Mutating a nanobody against the stress protein CsbD

The starting design is a 122-residue nanobody modelled against the helices of general stress protein CsbD from Chitinophagaceae. All structures and binding effects here are predictions, not experimental findings.

Target: MKKDLWKLDIEQLQTLYRDENKELENRLLSGSSWEDVSDLRHQIGELSTVIYKKLNASHFDHPAEKSRRNE

Starting design: QVQLQESGGGLVQAGGSLRLSCAASGTIDSIYSMGWYRQAPGKEREFVATIPNLGITNYADSVKGRFTISRDNAKNTVYLQMNSLKPEDTAVYYCAVITISSRYSGSAGPYWGQGTQVTVSS

The two are predicted to dock like this:
Amino acid sequence: MKKDLWKLDIEQLQTLYRDENKELENRLLSGSSWEDVSDLRHQIGELSTVIYKKLNASHFDHPAEKSRRNE
Amino acid sequence: QVQLQESGGGLVQAGGSLRLSCAASGTIDSIYSMGWYRQAPGKEREFVATIPNLGITNYADSVKGRFTISRDNAKNTVYLQMNSLKPEDTAVYYCAVITISSRYSGSAGPYWGQGTQVTVSS
């Protein structure tokens, strides 16, 4: 599950993000608590991280990105 | 403790455009997602569009290419630009806002607006 995300391209990741987030929103609107959807929240968080990192890798370095690269 | 103020509904001819707005106010730690849902007479409420924190929008197939959702995070406001309106778009449109409260361990409600009528005449 987590390991497969890096194999997806950006469009596939965004589609999965939209689907997972729609499910999260539907469950919350239907009365689920935030704790009831904790697995979905985790999956969406990982998708967000992979999407962000792929956008940076697929574009030329943003000038502000260099100034934030610290050890 | 969130209040939603919807605006922008009305009567419009087929092919026309409307822009809905929904401003959230009150005690808000953070907004996770904002969206629009609609309910036509005799039908269940249906999904129209949402815009979550990441900014990746989602649309119902029936409105893709015609409607655009956007948000202004500084104003806690979500918009729905509706173009190429059709009579089947006639419904009460509801704003929905999902918030996160760090102070109270993730007890965040969905909040619903009271709805704004959109009527598309042929």

Numbering is sequential along each chain, with no antibody scheme. The binder's CDR2 lies against target Y17 and R18, while CDR3 and the framework cover a hydrophobic patch of target L28, L29 and W34. Between these areas, binder Y32 hydrogen-bonds to target N21, and binder S33 and T50 to target E25. Every mutation is in the binder, and each mutant is compared with the current lead, initially the starting design.

1. True or false: I56->F weakens predicted binding. Result: True, and it is dropped. I56 in CDR2 rests against target Y17 and R18, but the mutant has no reliable pose. A rigid ring may fit less well there than compact, branched isoleucine.

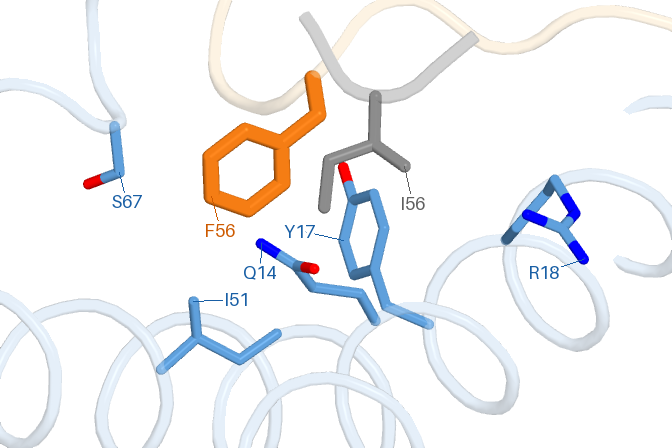
I56->F near target Q14, Y17, R18 and I51, with the old side chain gray, the new one orange and target residues blue. Each close-up shows one of several predicted models, with close polar atoms joined by dashes; some don't hold up in repeat predictions, and the text doesn't count them.

2. Is I100->V positive, negative or null for predicted affinity? Result: Null, most likely, so the lead stands. Both side chains reach target W34 from CDR3, suggesting that isoleucine's extra carbon adds little.

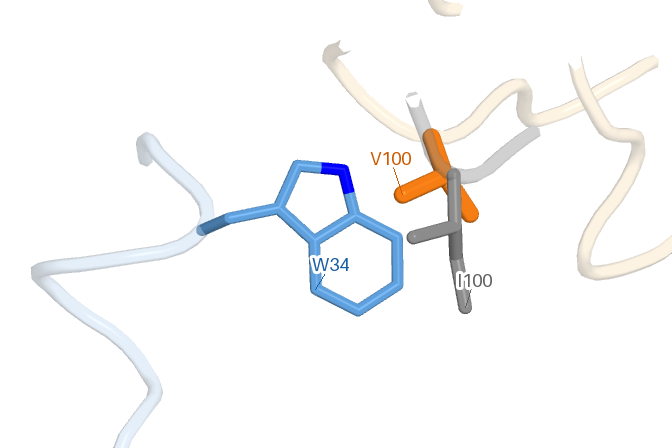
I100->V beside target W34.

3. Does Y32->W disrupt association with the target? Result: No, it is predicted to promote it, and this mutant becomes the lead. Tryptophan in CDR1 keeps the hydrogen bond to target N21 and the contacts with L24 and W34, while trading packing against N21 for R41 and I44. Binder L54 also reaches target I51 and binder I98 reaches W34, though binder S33 loses its packing against E25. The broader ring probably covers more nonpolar surface while still donating a hydrogen bond.

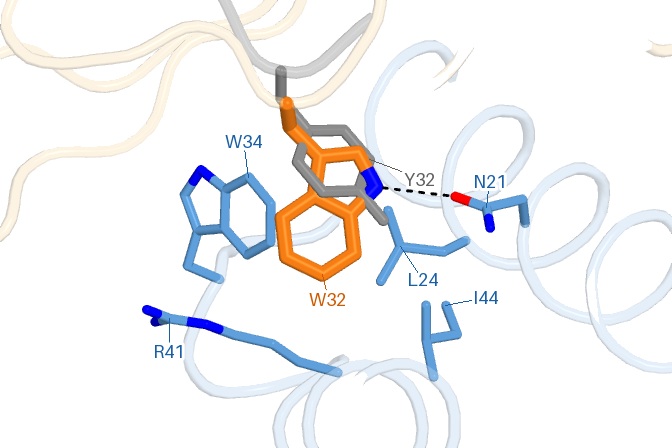
Y32->W among target N21, L24, W34, R41 and I44.

4. Would swapping the current lead for W32->F/A108->S improve our hit? Result: No, a large predicted setback, with no dependable pose. Phenylalanine cannot make the hydrogen bond to target N21, and serine puts a hydroxyl where CDR3 grazes target W34. Either or both could be responsible.

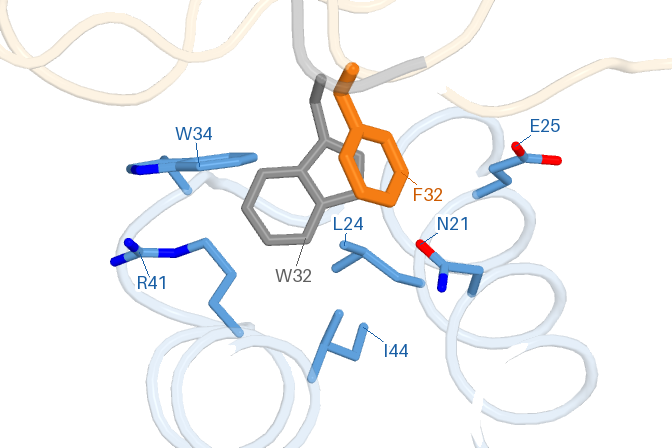
W32->F with target N21, L24, W34, R41 and I44.

5. Could you tell me whether P52->N improves affinity? Result: No, predicted affinity drops sharply, and the binder cannot be placed with confidence. Proline sits against target Y17 and N21, and its compact, rigid ring may both fit that spot and shape CDR2.

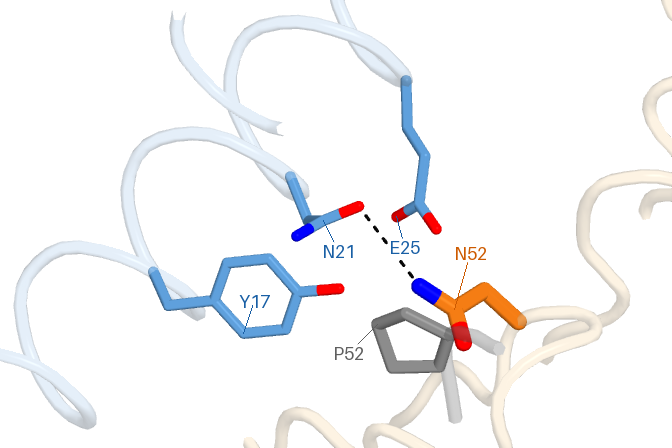
P52->N near target Y17, N21 and E25.

6. True or false: P110->A makes a weaker predicted binder. Result: False, it is predicted stronger and takes the lead. Alanine keeps the contact with target L29, while binder A96 gains L29 and binder A108 gains L28. Some packing is lost, between binder W32 and target R41, binder P52 and target N21, and binder L54 and target I51. Removing the proline may let CDR3 settle onto the leucines.

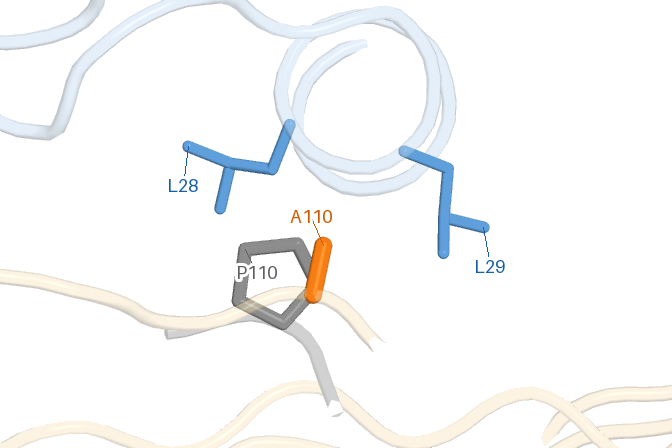
P110->A beside target L28 and L29.

7. Rate I56->M as positive, negative or null for predicted affinity. Result: Negative, most likely, so isoleucine stays. Methionine keeps target Y17 and R18 and adds Q14 and I51. However, binder W32 loses its hydrogen bond to target N21 and its contact with I44, and binder P52 shifts from target Y17 to N21. As with phenylalanine, a longer side chain may unsettle the fit, outweighing any local gain.

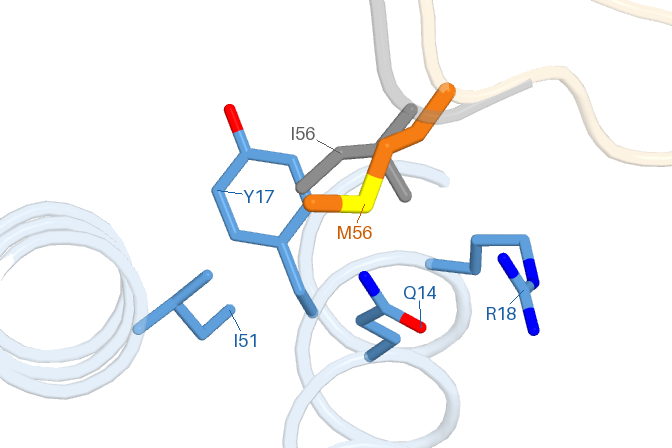
I56->M among target Q14, Y17, R18 and I51.

8. Does L54->I/I100->V disrupt association? Result: No, modelled association improves, and both mutations are carried forward. Position 54 in CDR2 still meets target Y17 and position 100 still meets W34, while binder I56 gains target I51. The earlier neutral I100->V points toward L54->I, but neither is tested alone on this lead.

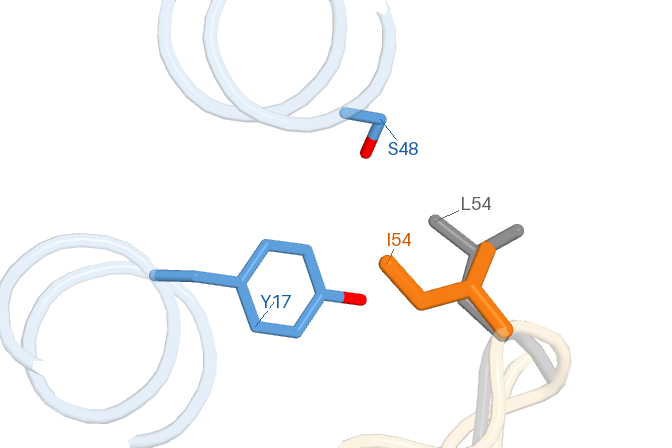
L54->I near target Y17 and S48.

9. Would T57->K improve on the current lead? Result: No, the prediction is a lateral change, and threonine stays. This CDR2 position hydrogen-bonds to target R18 through its backbone, which lysine does equally well.

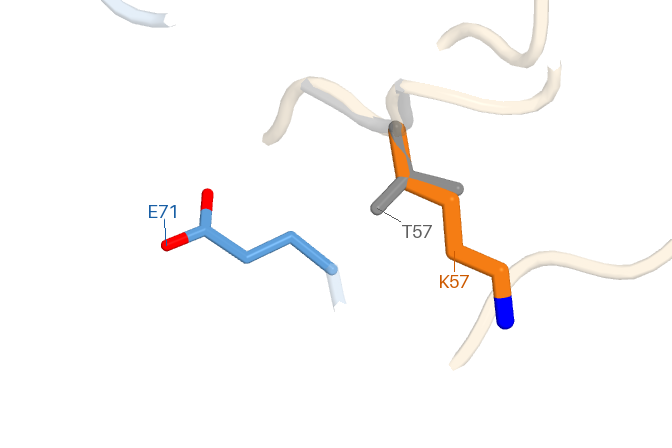
T57->K with target E71.

10. Does S107->R improve affinity? Result: No, predicted affinity is steady, and the mutation is not kept. Serine and arginine alike only brush target W34, so this CDR3 position seems peripheral.

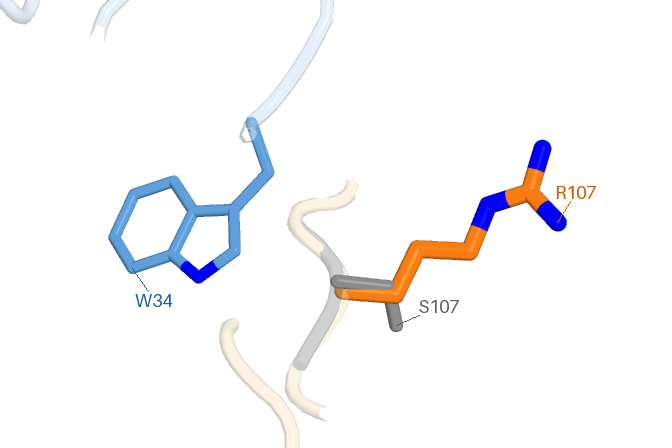
S107->R near target W34.

11. True or false: I98->H weakens predicted binding. Result: True, severely, and no credible pose emerges. I98 in CDR3 nestles against target E25, L28 and L29. A flat, polar imidazole is probably a poor substitute for an aliphatic chain against those leucines.

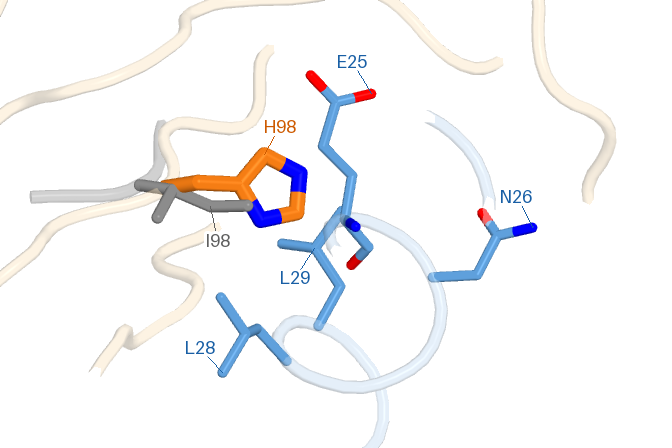
I98->H laid onto the current lead's pose, near target E25, N26, L28 and L29.

12. Rate S33->H/I54->A as positive, negative or null for predicted affinity. Result: Strongly negative, most likely, with the binder's placement uncertain. Histidine may crowd the site where serine hydrogen-bonds to target E25, and alanine offers target Y17 less surface. Their effects cannot be separated.

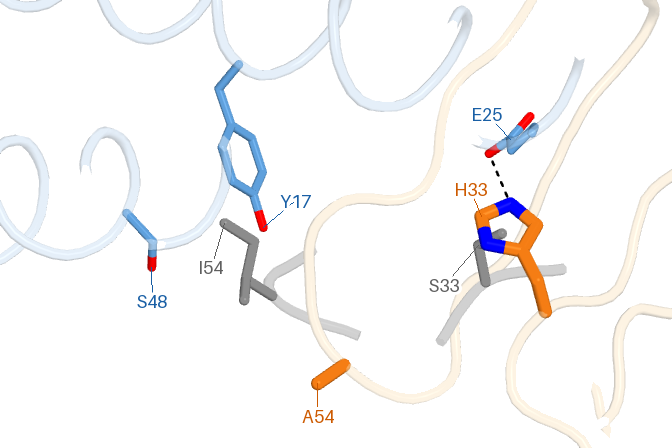
S33->H/I54->A with target Y17, E25 and S48.

13. Does T50->Y/V100->M disrupt association? Result: Yes, badly in the prediction, which gives no trustworthy pose. Tyrosine replaces a small hydrogen-bond partner of target E25 with a bulky ring, while methionine lengthens the side chain facing target W34. Crowding at either site is plausible.

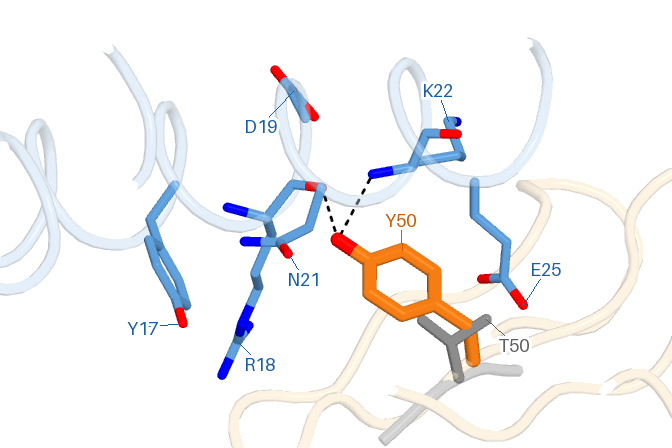
T50->Y near target Y17, R18, N21, K22 and E25.

14. Would swapping in S105->K improve our hit? Result: No, it is a lateral move in the model and is left out. Serine in CDR3 only skims target E35, and lysine makes no lasting target contact. A nearby opposite charge does not guarantee a salt bridge.

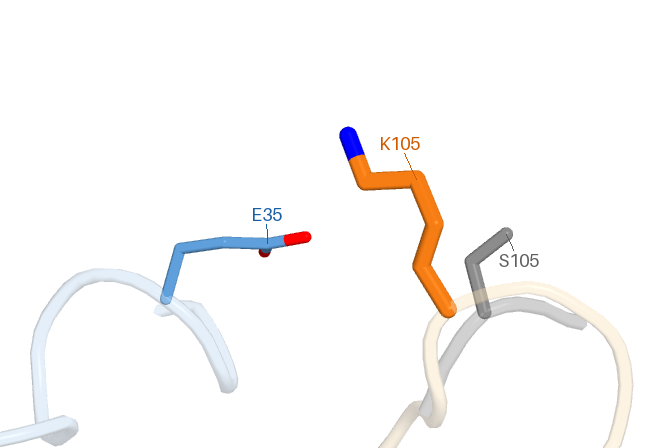
S105->K near target E35.

15. Could you say whether T50->R/P52->N improves affinity? Result: No, predicted affinity plunges, and the pose is unresolved. Arginine could in principle pair with target E25, but may be too long for threonine's place. P52->N removes the proline facing target Y17 and was very damaging alone on an earlier lead, so arginine's share is unknown.

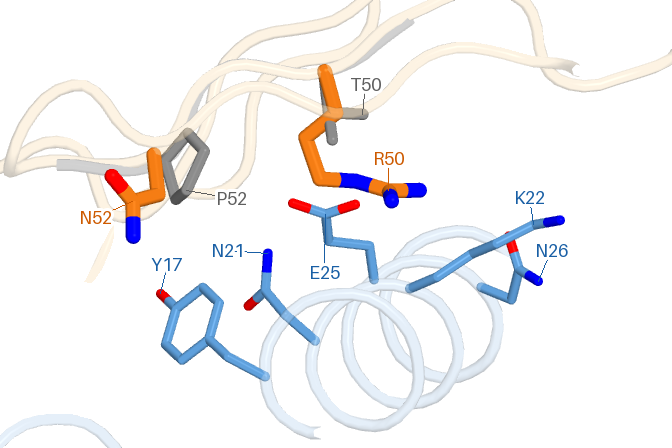
T50->R/P52->N laid onto the current lead's pose, near target Y17, N21, K22 and E25.

16. True or false: A108->W makes a weaker predicted binder. Result: True, so alanine stays. Tryptophan keeps this CDR3 position's contacts with target L28 and W34 and adds target S33, but binder W32 loses target W34. The new ring may disturb a more valuable contact.

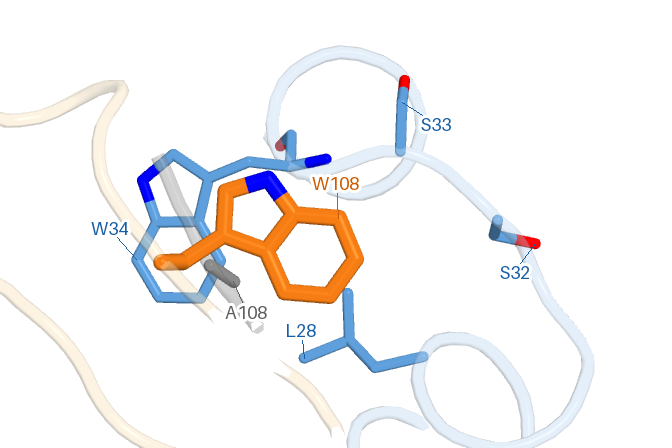
A108->W among target L28, S32, S33 and W34.

17. Rate P52->L as positive, negative or null for predicted affinity. Result: Strongly negative, most likely. Leucine retains target Y17 and adds N21, while binder I56 loses target I51. These modest shifts do not explain so large a drop. Since polar and nonpolar replacements both suffer, proline's shape or backbone restraint is the likelier requirement.

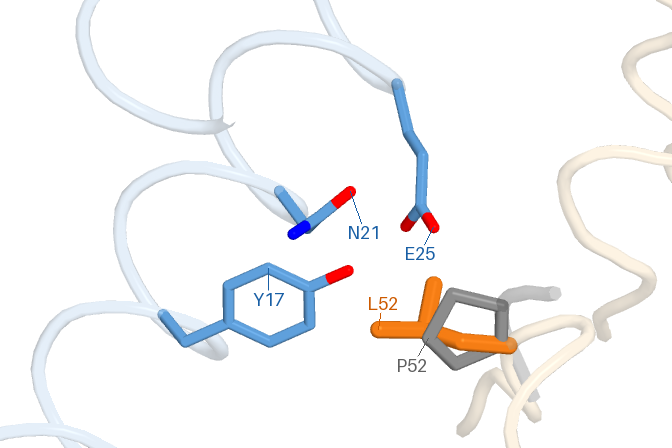
P52->L near target Y17, N21 and E25.

The best design is mutant 8, which carries Y32->W/L54->I/I100->V/P110->A and is predicted to bind far better than the start, with a confidently modelled interface.

Final design: QVQLQESGGGLVQAGGSLRLSCAASGTIDSIWSMGWYRQAPGKEREFVATIPNIGITNYADSVKGRFTISRDNAKNTVYLQMNSLKPEDTAVYYCAVITVSSRYSGSAGAYWGQGTQVTVSS

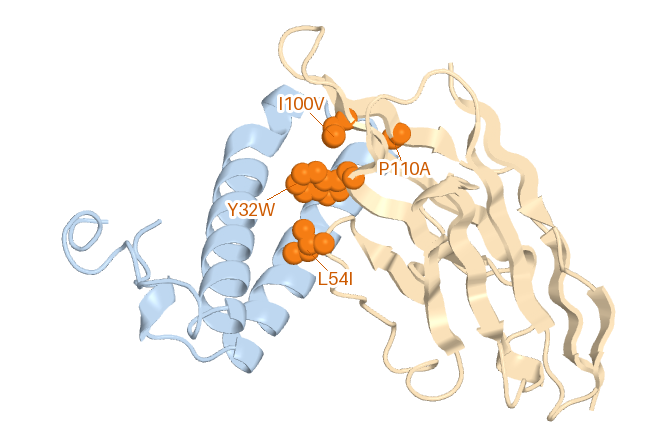
The whole final complex, with the target pale blue, the binder pale orange and side chains that differ from the start as orange spheres.

For this target, the predictions favor tryptophan at binder position 32, hydrogen-bonding to target N21 and covering L24, W34 and I44. Along target Y17 and R18, they favor binder P52 and compact, branched I54 and I56. Target L28, L29 and W34 suit aliphatic side chains: binder I98, valine or isoleucine at 100, and small alanines at 108 and 110. Binder Y37 and W112 also cover target L29 but are untested.

Small hydroxyl-bearing residues at binder 33 and 50 serve target E25, although their replacements appear only in paired mutations. Positive charges at binder 57, 105 and 107 bring no predicted gain. The predictions argue against replacing P52, putting histidine at 98, or enlarging 56 or 108, even when the larger side chain touches more of the target.